# Side-chain edits in a minibinder against a HigA family antidote protein

The target was a bacterial addiction module antidote protein of the HigA family, or one domain of it: MKEIRISTHPGVILKEEFIVPLGITQAQLSKDLDVGIKTLSELYNEKRGITPLMALKLSEYFGTTPQFWLNLQNAYDLYKTYQKEKEALSKIAHKVA

The starting design was an 80-residue minibinder: DEELTPKERELFDEFIELAESGGSLGVIFLAKQNPSSRSVRRMLRYFERNYRDRPNYEWIRRLLEILAAGFLDEDDEEEQ

Backbone model:
């Protein structure tokens, strides 16, 4: 089993915790989800996020909720965005204080 | 000494059995059960206190951390 990181992109989680352990090839997944091989490659390589449509497809395929995938994507996006923008965000005054 | 509820203990025991049997089927199992993030964080703390001697401790600990991020903080999914 490969190393898992807390800020891991949901595409890597899909690959390492679902696809690889179940022995599903990328070609099989592409056919079963009706999604291009390039789209899956980009998802696995953190170049593409999980969209609502992909989350729905994955939830049907694996029996999870679509929210599981979207929450992982949101957590990743918030972390990455905050790391890039924390100084700018600190300059925004609290409206209700 | 954190105690799990009976439901949380049932899910935790199955997750551990699956995770230790050499696969990530535990991840799939928990993701399908859709527990609250709070429940998974309680499972994580229970794991950290009671399972430190396991060969796969670090890997399983990280799985539980990642899983907690995928669930809601409350059990609204069951009622909604």
């Amino acid at each position: 089993m490969k190393e898992i990181r807390i800020s891991t992109h949901p595409g890597v989680i899909l690959k390492e915790e679902f696809i690889v352990p179940l022995g599903i090839t990328q070609a099989q997944l592409s056919k079963d989800l009706d999604v291009g091989i390039k789209t899956l490659s980009e998802l696995y390589n953190e170049k593409r996020g999980i969209t609502p449509l992909m989350a729905l497809k994955l939830s049907e395929y694996f029996g999870t909720t679509p929210q599981f995938w979207l929450n992982l994507q949101n957590a990743y996006d918030l972390y990455k965005t905050y790391q890039k923008e924390k100084e700018a965000l600190s300059k925004i005054a609290h409206k209700v204080a | 000494d954190e105690e799990l509820t009976p439901k949380e203990r049932e899910l935790f025991d199955e997750f551990i059995e699956l995770a230790e049997s050499g696969g990530s089927l535990g991840v799939i199992f928990l993701a399908k059960q859709n527990p609250s993030s709070r429940s998974v964080r309680r499972m994580l703390r229970y794991f950290e206190r009671n399972y430190r001697d396991r060969p796969n401790y670090e890997w399983i600990r990280r799985l539980l951390e990642i899983l907690a991020a995928g669930f809601l903080d409350e059990d609204d999914e069951e009622e909604q």

The site on the target combined a loop at I6, S7 and T8, a helical stretch bearing I13, E17, F18, P21 and L22, and the region from F62 to A75, including Q67, F68, N71 and L72. The starting design could not be placed on the target with confidence. All structures and outcomes here were computed, and none was measured in an experiment. Each variant was compared with its parent, the best design up to that point.

## E65Q

The edit E65Q, in binder helix 4, left predicted affinity about the same. Glutamine kept the length of glutamate while removing its negative charge, but it found no consistent partner on the target. The starting design remained the parent.

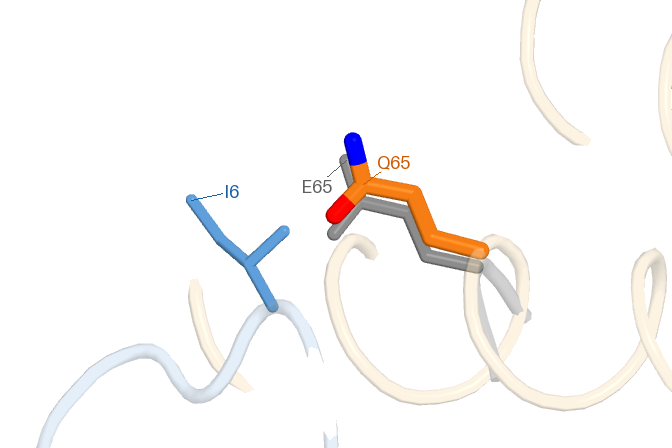
E65Q is shown with target I6, with the old side chain in gray, the new one in orange and the target in blue. Throughout, dashed lines are the polar contacts of just the one model drawn; the discussion ignores those that don't recur across predictions.

## I28A

With I28A, in helix 2, the variant was level with the parent by the score. A branched hydrophobic side chain shrank to a methyl group, but neither design had a reliable pose, so the tie said little about what this position could contribute. The edit was not kept.

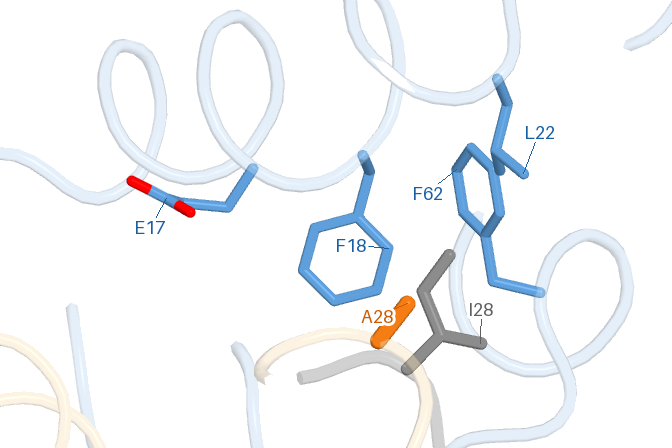
I28A is shown with target E17, F18, L22 and F62.

## L67E

Predicted affinity decreased with L67E, in helix 4. Replacing leucine with a charged residue can disturb packing between helices, although no dependable contacts were available in either design to confirm that explanation.

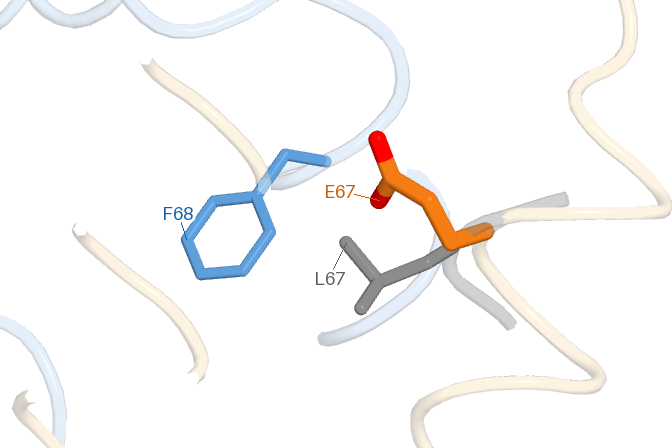
L67E is shown with target F68, with the old binder laid onto the new pose.

## G70P

The variant G70P was inferior by the score. Proline lacks a backbone amide hydrogen and restricts the chain, so it may have strained this part of helix 4. Placement on the target was uncertain both before and after the edit.

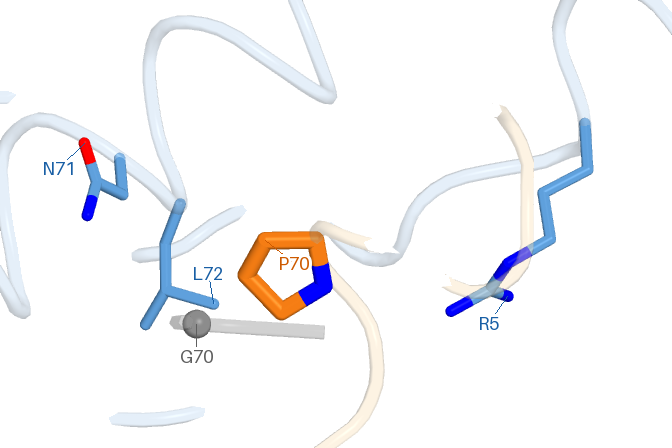
G70P is shown with target R5, N71 and L72, with the old binder superimposed on the new pose.

## A31N

With A31N, the modelled interface deteriorated. Asparagine is larger and more polar than alanine and is less suited to a helix, which may have mattered in helix 2. Neither design docked clearly enough for contacts to supply a reason.

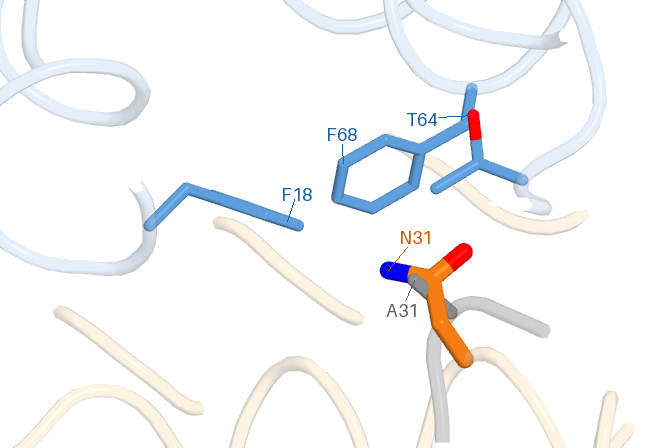
A31N is shown with target F18, T64 and F68.

## W59I/I66Q/A69F

The combination W59I/I66Q/A69F decreased predicted affinity. Along helix 4, it removed one aromatic side chain, made a hydrophobic position polar and put a ring in place of a methyl group. The pose stayed unresolved, and the loss could not be assigned to any one edit.

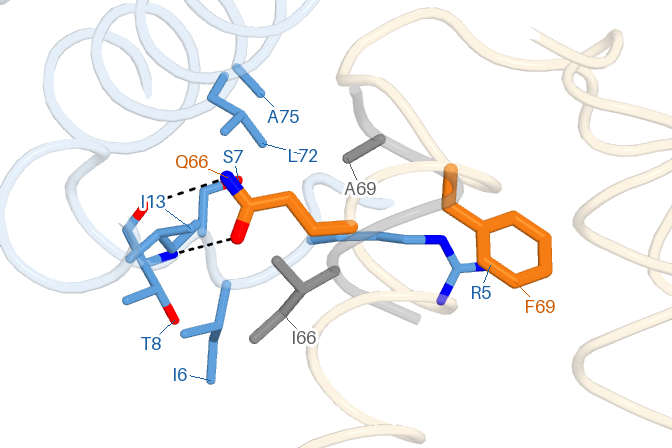
I66Q and A69F are shown with target residues including I6, T8, I13 and L72.

## K32L

The edit K32L made no appreciable difference by the score. It exchanged a positive charge on helix 2 for a hydrophobic group, without producing a well-defined binding mode. The parent was therefore still the starting design.

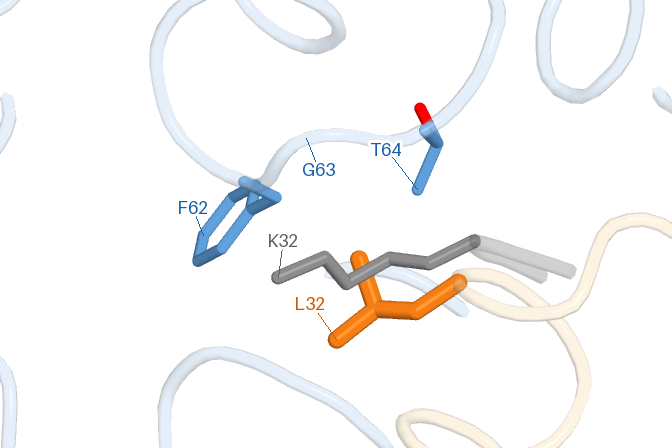
K32L is shown with target F62, G63 and T64.

## R62Y

With R62Y, in helix 4, the modelled interface improved greatly. The parent had lacked a reliable pose, whereas the variant adopted one in which binder Y62 formed a hydrogen bond to target T8. Tyrosine presents a hydroxyl group on a rigid ring, and this plausibly suited a loop of mixed polar and hydrophobic character better than a flexible arginine did. This variant became the parent.

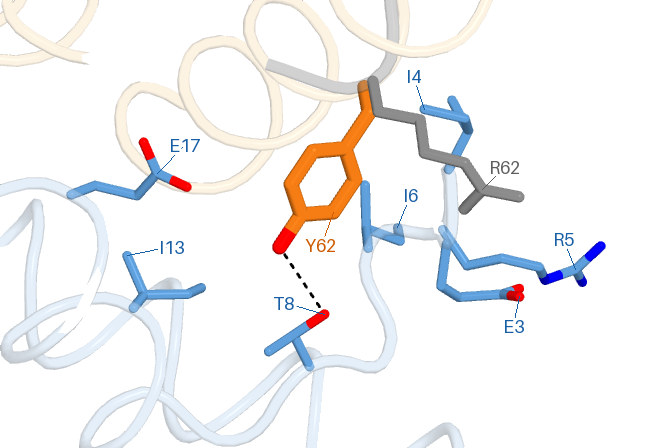
R62Y is shown with target residues including R5, I6, T8, I13 and E17.

## L67H

Predicted affinity decreased sharply with L67H. Binder L67 had only grazed target F68, yet the histidine variant lost its defined pose. So slight a contact did not explain so large an effect. Since glutamate had also been unfavorable here, one inference was that the hydrophobic leucine helped support the binder's own fold.

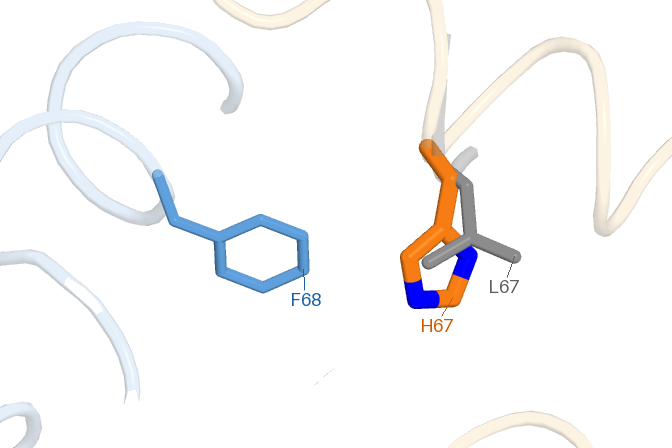
L67H is shown with target F68, with the variant laid onto the parent's pose.

## Y62F/E65H/F71L

The variant Y62F/E65H/F71L was far inferior by the score. In the parent, binder Y62 had hydrogen-bonded to target T8, binder E65 had brushed target R5 and I6, and binder F71 had rested against target F68. The variant could no longer be placed reliably. Removal of the tyrosine hydroxyl was a plausible cause, but the accompanying edits prevented a firm attribution.

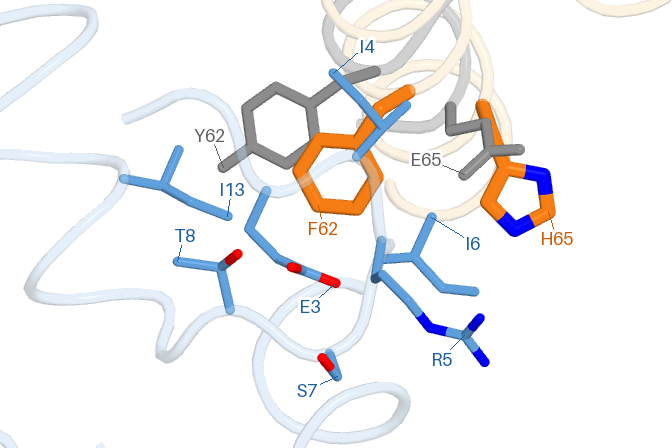
Y62F and E65H are shown on the parent's pose, with target residues including R5, I6, S7 and T8.

## A31L/L63N/A69H

The modelled interface deteriorated severely with A31L/L63N/A69H. Binder A31 and A69 had sat against target F68 and I6, respectively, while binder L63 had made marginal contact with target E17. No convincing pose survived. Larger side chains may have crowded the places where the alanines fitted, or asparagine may have destabilized helix 4.

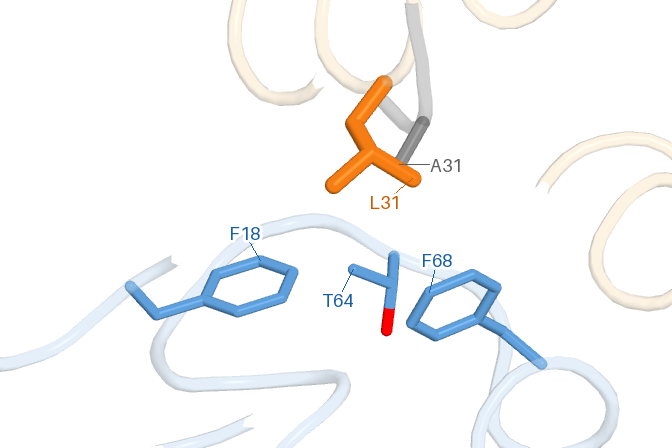
A31L is shown with target F18, T64 and F68.

## N34H/R61I/F71W

A large decrease in predicted affinity followed N34H/R61I/F71W. Binder N34 had lightly touched target T65, binder R61 had held no persistent contact, and binder F71 had packed against target F68. The variant's placement became uncertain. Tryptophan may have been too bulky for the last of these contacts, although it was never tested alone. The R62Y design remained the parent.

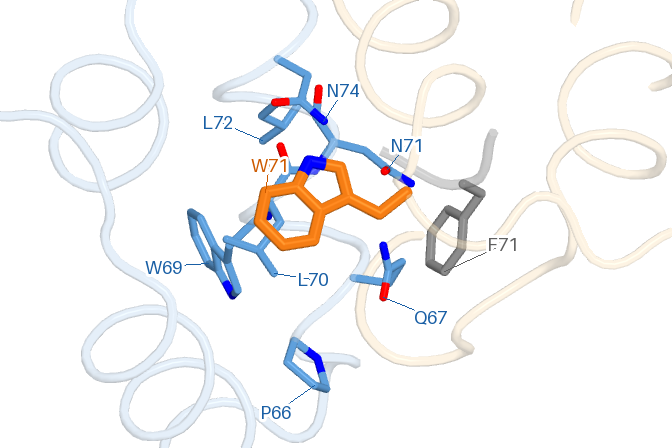
F71W is shown on the parent's pose, with target residues including Q67, N71 and L72.

## G23K/F71M/L72E

A large increase in predicted affinity followed G23K/F71M/L72E, all in binder loops. Binder K23 just reached target P21, where glycine had made no lasting contact, and binder M71 kept the packing against target F68 that phenylalanine had provided. Binder L72 had made a backbone hydrogen bond to target N71; its replacement, E72, hydrogen-bonded to that residue and also lay against target Q67. Elsewhere, binder V27 gained packing against target E17.

A flexible methionine can adapt to an aromatic neighbor, and glutamate is a reasonable partner for amide side chains, but the gain could be credited only to the set. All three edits were carried forward in the new parent.

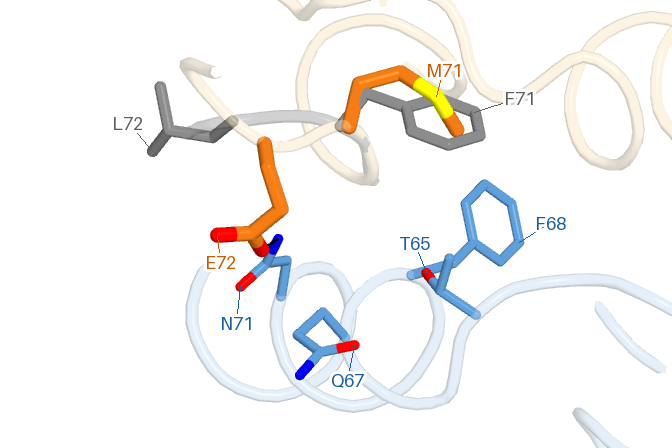
F71M and L72E are shown with target T65, Q67, F68 and N71.

## I28T

The variant I28T was about equal to the parent by the score. Isoleucine had contacted both target F18 and L22, whereas the smaller threonine retained only F18, and binder S24 lost its packing against target P21. The contacts did not explain why these losses cost so little. Isoleucine stayed in the parent.

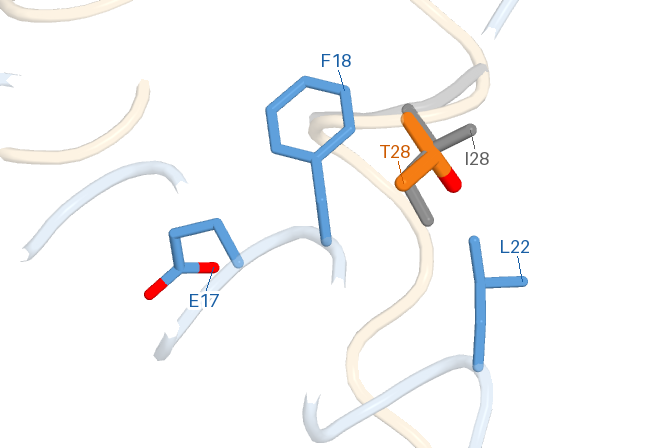
I28T is shown with target E17, F18 and L22.

## E72A

Predicted affinity was essentially unchanged by E72A. The packing against target Q67 and the hydrogen bond to target N71 gave way to a faint contact with N71, and binder S24 again lost its packing with target P21. This suggested that the glutamate side chain was dispensable despite its contacts. The edit was not carried forward.

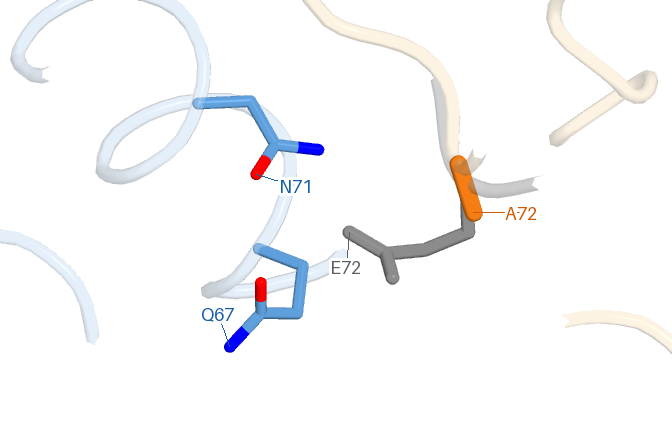
E72A is shown with target Q67 and N71.

## I28M

The modelled interface improved with I28M. Methionine lay against target F18 and L22, as isoleucine had, and binder L25 gained packing against target L22. The longer, unbranched side chain may have let helix 2 settle more closely on this hydrophobic patch. Because threonine had tied with isoleucine, shape seemed a likelier explanation than hydrophobicity alone. This variant became the parent.

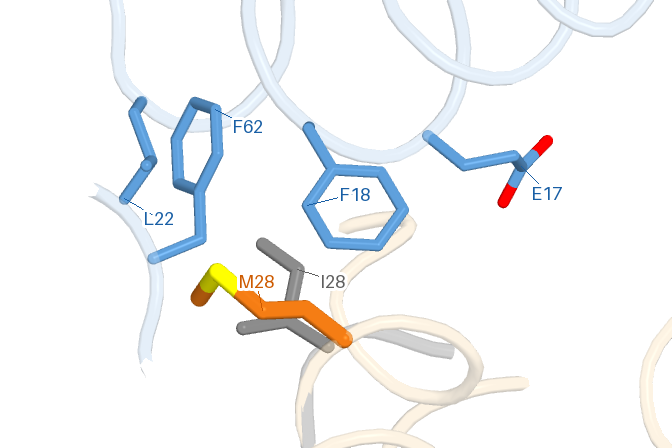
I28M is shown with target E17, F18, L22 and F62.

## M28K/A31Q/K32Y

The combination M28K/A31Q/K32Y was far inferior by the score. All three binder positions had provided packing: M28 against target F18 and L22, A31 against target F68, and K32 against target G63. The variant had no trustworthy pose. A charge facing the hydrophobic patch and a larger polar group at position 31 were both plausible liabilities, but their effects could not be separated from that of the tyrosine. The parent was retained.

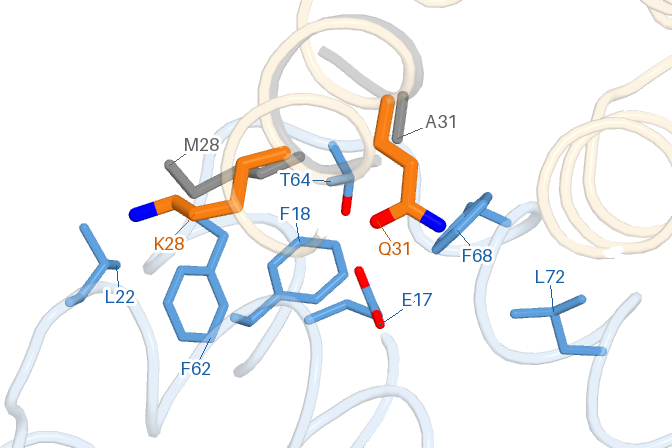
A31Q and M28K are shown on the parent's pose, with target residues including F18, L22, T64 and F68.

## The final design and the target's preferences

The best design carried G23K/I28M/R62Y/F71M/L72E: DEELTPKERELFDEFIELAESGKSLGVMFLAKQNPSSRSVRRMLRYFERNYRDRPNYEWIRYLLEILAAGMEDEDDEEEQ

It was far superior to the starting design by the score, and its interface was predicted with confidence.

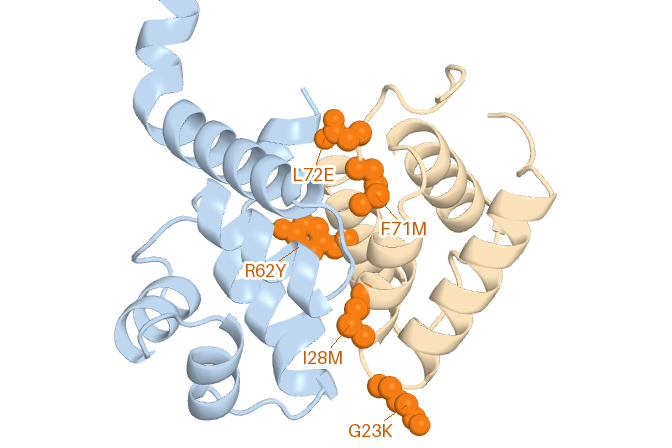
The whole final complex is shown with the target in pale blue, the binder in pale orange and the side chains that differ from the start as orange spheres.

The predictions favored a binder that engaged this target through helices 2 and 4 and their adjoining loops. The clearest single preference was for tyrosine at binder position 62, which in the final model packed against target T8 and hydrogen-bonded to both T8 and the backbone of target S7. Further along helix 4, nonpolar side chains met nonpolar partners: binder I66 contacted target I13 and L72, and binder A69 contacted target I6. Binder R61 lay near the like-charged target R5, a possible liability that was never tested in isolation.

On helix 2, the predictions favored methionine at position 28, against target F18 and L22. Binder S24, L25 and V27 extended this surface across target E17, F18, P21 and L22. The small binder A31 met target F68, and binder K32 lay against target G63. Binder M71 also packed against target F68, while binder G70 made a backbone hydrogen bond to target N71. Binder position 72 was more permissive, accepting glutamate or alanine about equally.

The predictions disfavored glutamate or histidine at binder position 67, proline at 70 and asparagine at 31. More tentatively, because the evidence came from combined edits, they argued against enlarging the alanines at 31 and 69, placing lysine at 28 or tryptophan at 71, and removing the hydroxyl of Y62.